Mutating an antibody Fv against a CoA-binding protein

The target was a CoA-binding protein with this sequence: MSIDEKTIREFLDKKNVIAVIGVSSDPEKYGNRVFFDLLKGGYKTYAVHKDGGKINNHERYTSIKNLPEKPDVVDIVVPPNITENIVKECKDLGIEKIWMQPGSESQKAIDYCNKNNMKTLYGVCIMVEKER

The starting antibody Fv, numbered sequentially along each chain, was: VH: DVQLQESGPSLVKPSQTLSLTCSVTGDSVSRDFWSWIRKFPGNRLEYMGYVDLDGNAYYNPSLKSRISITRDTSKNQYYLDLNSVTTEDTATYYCANFFLNYWGQGTLVTVSA VL: DIVLTQSPATLSVTPGNSVSLSCRASQSVDFHVHWYQQKSHESPRLLIKYSSSLMSGIPSRFRGRGRGTRFRLSINSVETEDFGMYFCQQLDKKPSTFGGGTKLEIK

Predicted structure:
Amino acid sequence: MSIDEKTIREFLDKKNVIAVIGVSSDPEKYGNRVFFDLLKGGYKTYAVHKDGGKINNHERYTSIKNLPEKPDVVDIVVPPNITENIVKECKDLGIEKIWMQPGSESQKAIDYCNKNNMKTLYGVCIMVEKER
Amino acid sequence: DVQLQESGPSLVKPSQTLSLTCSVTGDSVSRDFWSWIRKFPGNRLEYMGYVDLDGNAYYNPSLKSRISITRDTSKNQYYLDLNSVTTEDTATYYCANFFLNYWGQGTLVTVSA
Amino acid sequence: DIVLTQSPATLSVTPGNSVSLSCRASQSVDFHVHWYQQKSHESPRLLIKYSSSLMSGIPSRFRGRGRGTRFRLSINSVETEDFGMYFCQQLDKKPSTFGGGTKLEIK
């Protein structure tokens, strides 16, 4: 379990731009709740989902590379096999802070990040840690 | 610090509309999603519905067209209307935010002739 | 609707002992279960989000785990302030539903 308090504070620095991967249009789904909770917490946050479109007047981008700026932190809320692809995309884009939400963790993705000197958080919920 | 307070009648007659107000302090009603939950005698909890950031409401199907959740951002309040009540609607009613980490203290509403 | 079955209905314990409360869903809800404590004449208090994420201000003696259909709330070394009702809630399938509760009481 990667519960390093210093790393959590570094990821949750208010100046960081956060991209949430897997933001469903259904407000009752976990990714949607994460996105709006971060916005309410004062973070500059982008929503990413294959389907694109808008949710409550916020743009939902189809991929990380299509964001209007490079995020400092990528917060992953997709199935583990998709997480494995997302971390490779992050490496290619030079993104070094990866937070895998509960249910999105993959040991392959964690090992990939470690091998490529990318910091990871997992096993803890960003919504909860933001309130600590 | 977010605080919620329910207000409204404690006694409602069958077939009438139960109307409750939730007053919110410490946050703007426009900045979160807001829920209504009720607890029946016997400790059964029911999630009734919520209103989102744009004022769109979403309801438990068990309540169908009987329920309305609305808000007034100028008063920093949101509301529950439950139509055509019966004695089976007797419960303690709570307002709460979407993630249910801030709750009002609850108000008991009895439906009785 | 998803039925959450909490067991036991009542759990009597001597302070200092550890307990585990069960919540079983009628079909998979993945990890989308919250846990609440409710003491007499108080509103529910959120203890754990999403199966295992402990809320700020909740003592570390509380721990949640589970995925799919089986969830547990553990309290290590129960203290006198822990007595009360405990409810689980699923947030995966519409409508969101609650379990019937477990009463934790002094033995």

All structures and binding effects described here were computed, and none was measured.

The first variant, heavy-chain F98E + light-chain S53F, ranked worse than the starting design, which remained the baseline. Heavy-chain Phe98 in CDR-H3 had rested against target Arg33, and light-chain Ser53 in CDR-L2 against target Val128. The variant could not be placed reliably on the target, so its contacts were unknown. Glutamate can pair with arginine but lacks the broad face of an aromatic ring, and phenylalanine needs much more room than serine. Either mutation could have been responsible.

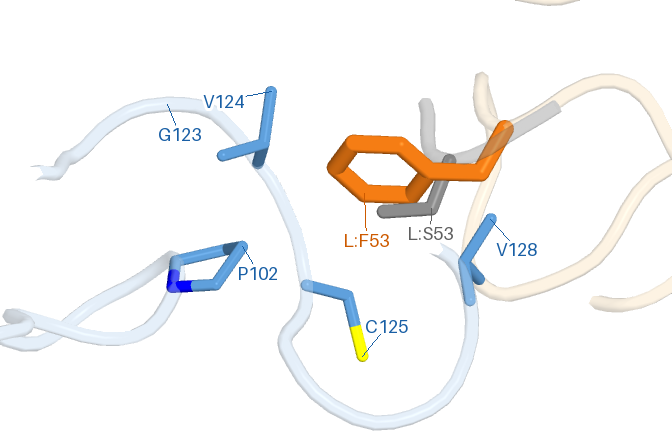
Light-chain S53F is shown near target Pro102, Gly123, Val124, Cys125 and Val128, with the old side chain gray, the new one orange and target residues blue. Each close-up shows one of several predicted models, with close polar atoms joined by dashes; the discussion ignores those that don't recur across predictions.

Heavy-chain D27Q + heavy-chain Y50H + light-chain K94Y was disfavored by the calculation. In the baseline, heavy-chain Asp27 formed a salt bridge with target Lys40, while heavy-chain Tyr50 lay against target Pro27 and Glu28 and hydrogen-bonded to the latter. Light-chain Lys94 paired with target Asp26 and also touched Glu28. No dependable model of the new complex emerged. Removing complementary charges while shortening an aromatic side chain offered several possible causes, which this variant could not separate.

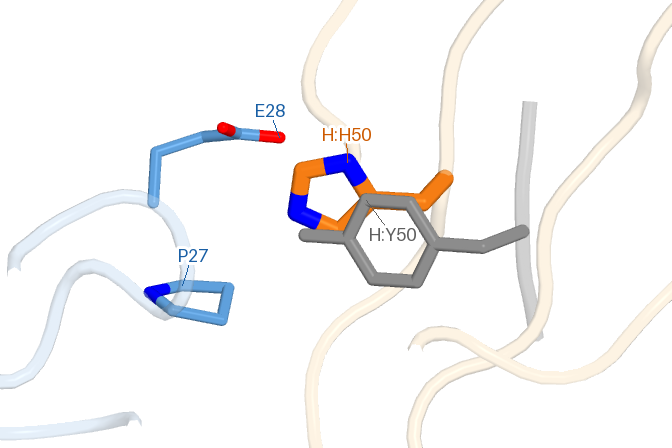
Heavy-chain Y50H is shown with target Pro27 and Glu28.

The combination heavy-chain L53V + heavy-chain F98Y + light-chain F31M was predicted to bind more weakly. Heavy-chain Leu53 had met target Phe36, heavy-chain Phe98 had met target Arg33, and light-chain Phe31 had covered target Tyr30, Pro102 and Gly103. These fairly conservative mutations still shortened one side chain, added a hydroxyl to another and exchanged a ring for a flexible chain. A poorer fit was plausible, although the variant's position on the target was too uncertain to show where.

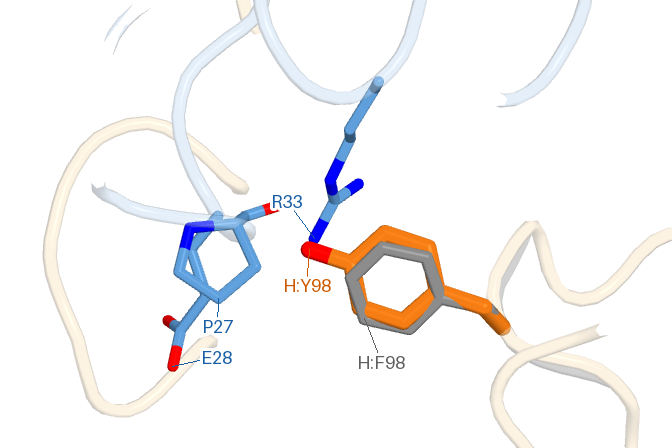
Heavy-chain F98Y is shown with target Pro27, Glu28 and Arg33, with the variant superimposed on the baseline's pose.

Light-chain K94Y, tried alone in CDR-L3, ranked worse. Tyrosine could not reproduce the lysine's salt bridge to target Asp26, and the calculation gave no trustworthy picture of what it did instead. With target Glu28 also alongside, the likely inference was that this acidic loop preferred a positively charged partner.

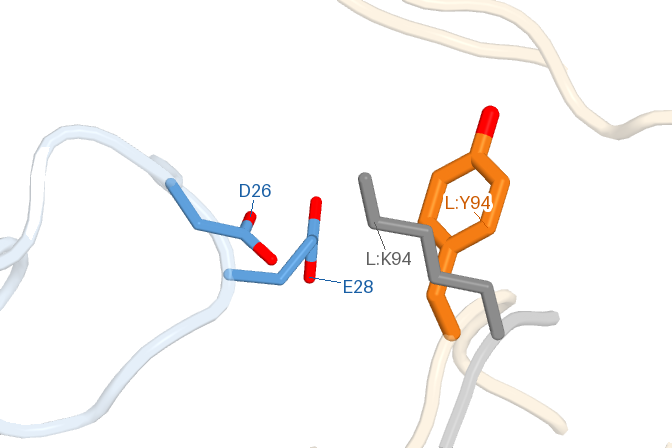
Light-chain K94Y is shown beside target Asp26 and Glu28.

Heavy-chain F33W, in CDR-H1, was predicted to be deleterious, so the starting design was still the baseline. The phenylalanine had only grazed target Pro27, and the tryptophan variant had no well-defined binding arrangement. The larger ring may have been hard to accommodate among these neighbors, but the contacts did not establish a cause.

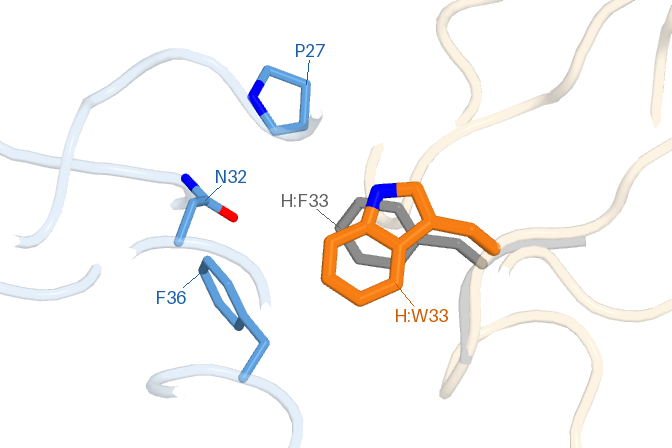
Heavy-chain F33W is shown with target Pro27, Asn32 and Phe36.

Heavy-chain R31L, in the same loop, was favored by the calculation and became the baseline. Arginine and leucine each made only marginal contact with target Lys40, so direct packing did not explain the gain. One possibility was electrostatic: removing a positive charge near a target lysine could have relieved repulsion, which acts even between side chains that hardly touch.

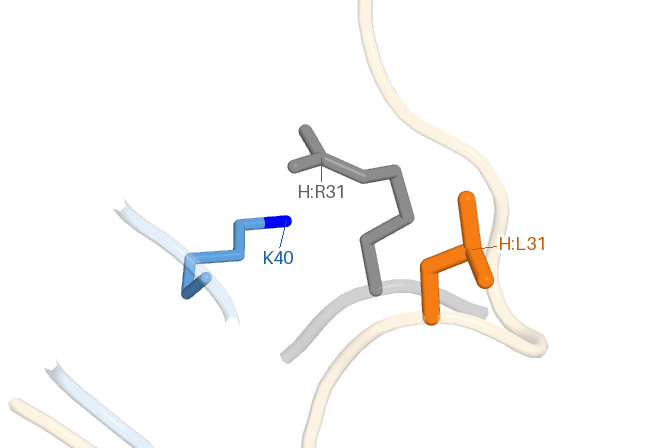
Heavy-chain R31L is shown near target Lys40.

With heavy-chain D54Q, the antibody was predicted to bind much more weakly, and the mutation was dropped. In the baseline, this CDR-H2 aspartate hydrogen-bonded to target Asn56 and Asn57 and sat against Asn56. The variant could not be positioned with confidence. Glutamine can also form hydrogen bonds, but it is longer and uncharged, which suggested that this target loop suited the reach or the charge of aspartate.

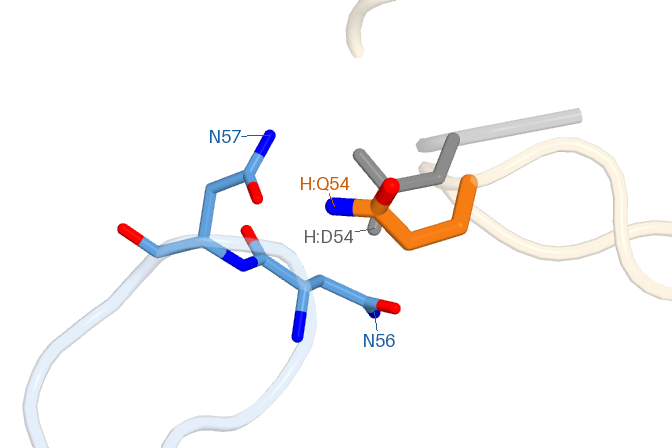
Heavy-chain D54Q is shown with target Asn56 and Asn57.

Heavy-chain F99L in CDR-H3 was predicted to be about neutral, and phenylalanine was retained. Its ring had packed against target Arg33, Asp37 and Met127, whereas leucine merely brushed Asp37. The reduced contact did not account for the unchanged ranking. A side chain could evidently look well engaged in a model and still be replaceable.

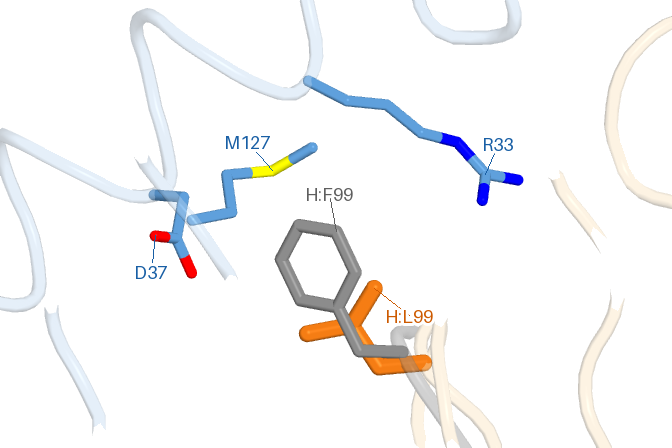
Heavy-chain F99L is shown among target Arg33, Asp37 and Met127.

Heavy-chain D32W + heavy-chain F33W was predicted to bind more tightly, and both mutations joined heavy-chain Leu31 in the baseline. Heavy-chain Asp32 had touched target Lys40 and formed a salt bridge with it. Trp32 gave up that charge pairing but lay against both Lys40 and Phe36 of the target. Heavy-chain Phe33, which in the preceding baseline contacted target Phe36, became a tryptophan spanning target Pro27 and Phe36. Nearby, packing against target Asn56 passed from heavy-chain Asp54 to heavy-chain Leu53.

The large rings plausibly covered more of the nonpolar surface offered by proline, phenylalanine and the hydrocarbon stem of lysine. Since F33W alone had been disfavored in the starting design, its effect appeared to depend on its neighbors, though this variant by itself could not divide the credit.

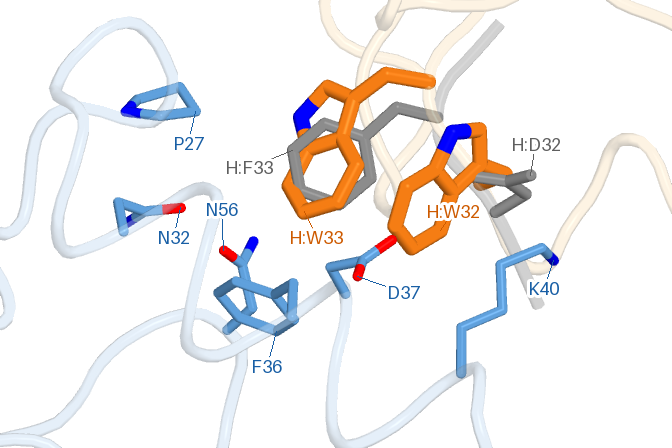
Heavy-chain D32W + heavy-chain F33W is shown with target Pro27, Asn32, Phe36, Asp37, Lys40 and Asn56.

Light-chain Y50M ranked far worse and was not kept. This CDR-L2 tyrosine had leaned on target Tyr30 and Met127, and without it the calculation found no convincing placement. Methionine preserves hydrophobic character but has neither a rigid, flat ring nor a hydroxyl. The result suggested that hydrophobicity alone was not enough at this patch.

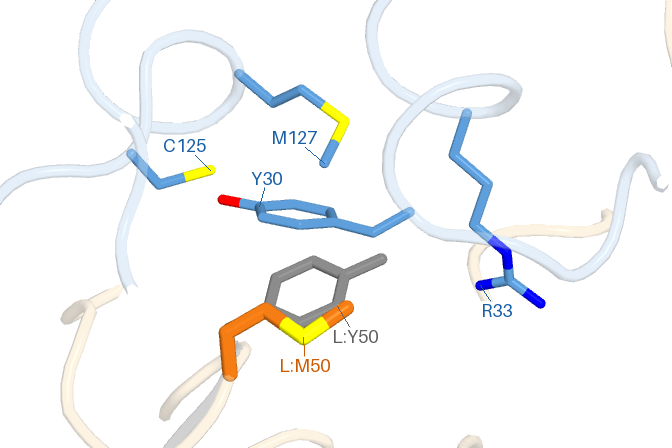
Light-chain Y50M is shown with target Tyr30, Arg33, Cys125 and Met127, with the variant overlaid on the baseline's pose.

Heavy-chain W33H was strongly disfavored by the calculation. Tryptophan had bridged target Pro27 and Phe36, while the histidine variant's contacts could not be assigned reliably. Histidine is aromatic too, but it is smaller and more polar, and it probably could not cover the same nonpolar surface. Tryptophan stayed in the baseline.

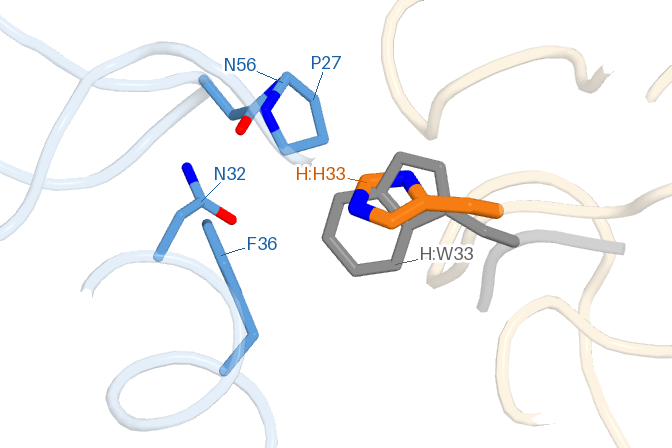
Heavy-chain W33H is shown with target Pro27, Asn32, Phe36 and Asn56.

Heavy-chain W32D, a return to the starting residue, was predicted to be highly deleterious. It removed the ring that lay against target Phe36 and Lys40, and the modelled complex was too uncertain to tell whether the old salt bridge returned. This variant isolated the value of heavy-chain Trp32 when Trp33 was present, and both were retained. It also echoed the lone F33W variant, since each paired heavy-chain Asp32 with Trp33 and fell below its baseline.

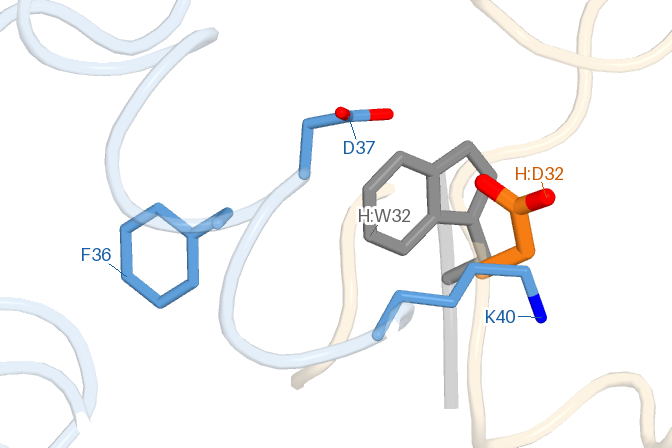
Heavy-chain W32D is shown with target Phe36, Asp37 and Lys40.

Heavy-chain L31E ranked better and was carried forward. Like leucine, glutamate scarcely reached target Lys40, and elsewhere heavy-chain Leu53 lost its packing against target Phe36, so the contacts offered no explanation. The ranking had, however, improved at each step from positive arginine through neutral leucine to negative glutamate. That order was consistent with a longer-range electrostatic effect, perhaps involving target Lys40, although no salt bridge from this position was modelled.

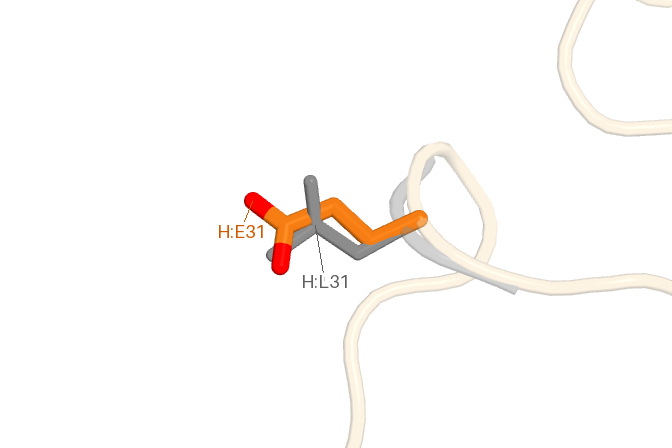
Heavy-chain L31E is shown with no target residue near enough to be drawn.

Heavy-chain Y58L + light-chain K49W + light-chain K94R was predicted to be beneficial, and all three mutations entered the baseline. Heavy-chain Tyr58 in CDR-H2 had made no consistent target contact, and leucine only skimmed target Glu28. At light-chain framework position 49, lysine had touched target Val128, whereas tryptophan covered both Met127 and Val128. Light-chain Arg94 kept the salt bridges that lysine made in the preceding baseline to target Asp26 and Glu28, but not its packing against Glu28.

Elsewhere, heavy-chain Leu53 regained target Phe36, and light-chain Ser53 lost contact with target Val128. Replacing a charged side chain with a broad ring beside hydrophobic helix residues was a reasonable source of the gain, but the mutations arrived together and none could be credited individually.

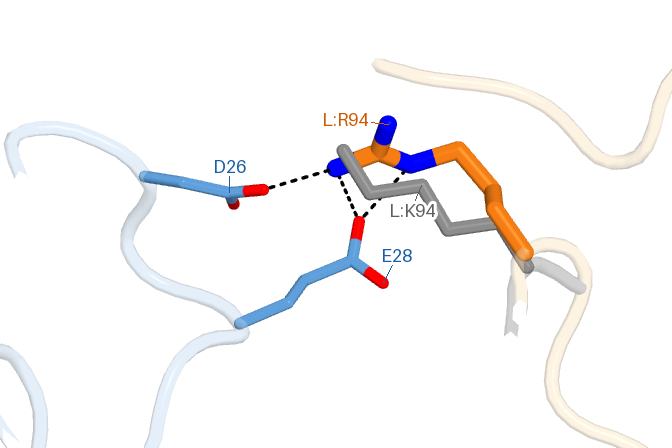
Light-chain K94R is shown beside target Asp26 and Glu28.

With heavy-chain W33F, the design was predicted to bind more weakly, so tryptophan remained. Phenylalanine kept the contact with target Pro27 but no longer packed against Phe36. This supported the inference that, next to heavy-chain Trp32, the larger ring system was useful because it reached both target residues. The preference was the reverse of that in the starting design, a reminder that each result belonged to the sequence in which it was tested.

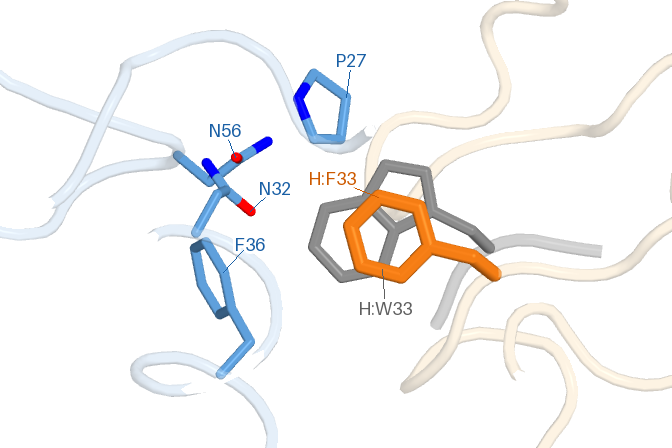
Heavy-chain W33F is shown with target Pro27, Asn32, Phe36 and Asn56.

Light-chain F31Q in CDR-L1 ranked far worse and was set aside. Phenylalanine had nestled against target Tyr30, Pro102 and Gly103, and glutamine replaced that packing with a hydrogen bond to the Gly103 backbone. The new bond apparently did not compensate for the lost ring. Polar groups must give up bonds to water before bonding to each other, so their net gain is often small.

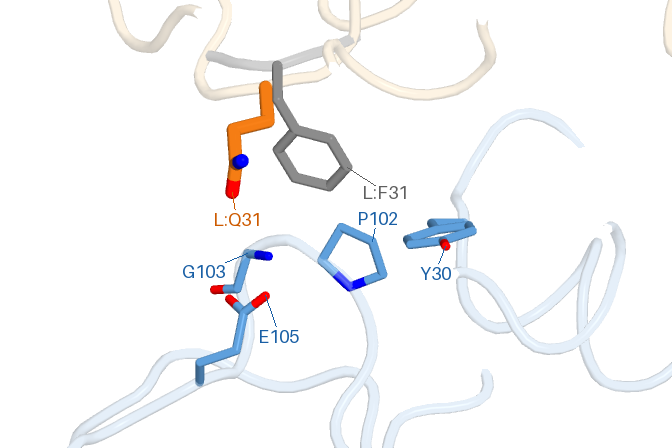
Light-chain F31Q is shown with target Tyr30, Pro102, Gly103 and Glu105.

Light-chain R94K ranked about the same as the baseline, which kept its arginine. Both residues formed salt bridges with target Asp26 and Glu28, and lysine also rested against Glu28. Together with the disfavored tyrosine, this suggested that positive charge mattered more than which residue supplied it. It also implied that the earlier triple variant owed its gain mainly to heavy-chain Y58L, light-chain K49W or both.

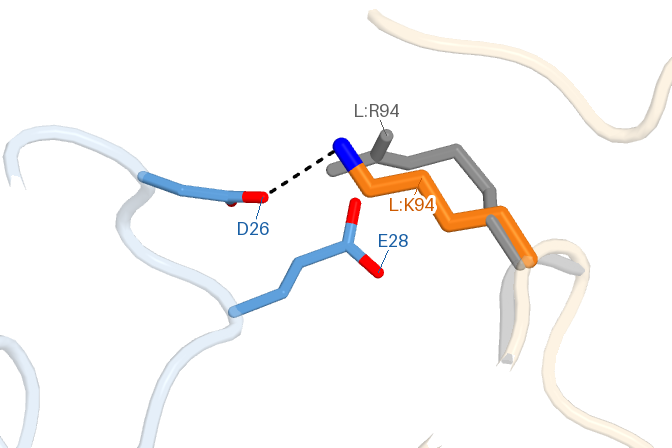
Light-chain R94K is shown with target Asp26 and Glu28.

The best design overall carried heavy-chain R31E + D32W + F33W + Y58L and light-chain K49W + K94R. It ranked far better than the starting design, and its interface was predicted with confidence.

Its sequence was: VH: DVQLQESGPSLVKPSQTLSLTCSVTGDSVSEWWWSWIRKFPGNRLEYMGYVDLDGNALYNPSLKSRISITRDTSKNQYYLDLNSVTTEDTATYYCANFFLNYWGQGTLVTVSA VL: DIVLTQSPATLSVTPGNSVSLSCRASQSVDFHVHWYQQKSHESPRLLIWYSSSLMSGIPSRFRGRGRGTRFRLSINSVETEDFGMYFCQQLDKRPSTFGGGTKLEIK

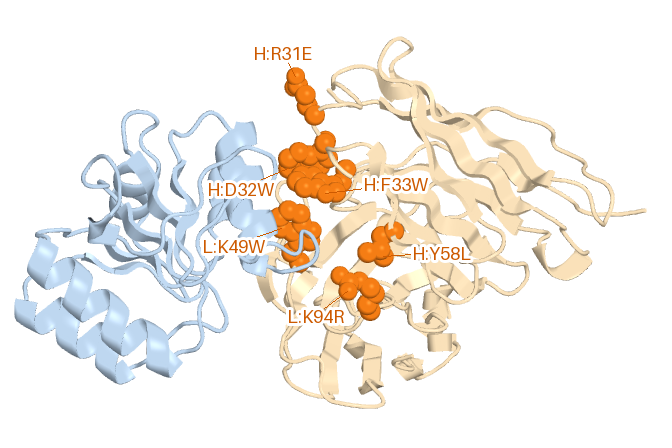
The whole final complex is shown with the target pale blue, the binder pale orange and the side chains that differ from the start as orange spheres.

Taken together, the predictions favored aromatic rings over the target's nonpolar patches. Heavy-chain Trp32 and Trp33 were best kept as a pair across target Pro27, Phe36 and Lys40, and light-chain Phe31 and Tyr50 were preferred around target Tyr30. Light-chain Trp49 covered target Met127 and Val128, while heavy-chain Tyr50 and Phe98 lay against target Pro27 and Glu28, although none of these three was tested alone. Heavy-chain position 99 tolerated either phenylalanine or leucine.

At the polar sites, the predictions favored lysine or arginine at light-chain position 94, facing target Asp26 and Glu28, and aspartate at heavy-chain position 54, beside target Asn56. Near target Lys40, which kept its salt bridge to heavy-chain Asp27, they preferred glutamate at heavy-chain position 31. They argued against a positive charge at that position, against neutral replacements at light-chain 94 or heavy-chain 54, against shrinking either of the paired tryptophans, and against trading the rings at light-chain 31 and 50 for flexible side chains, even when the trade brought a new hydrogen bond.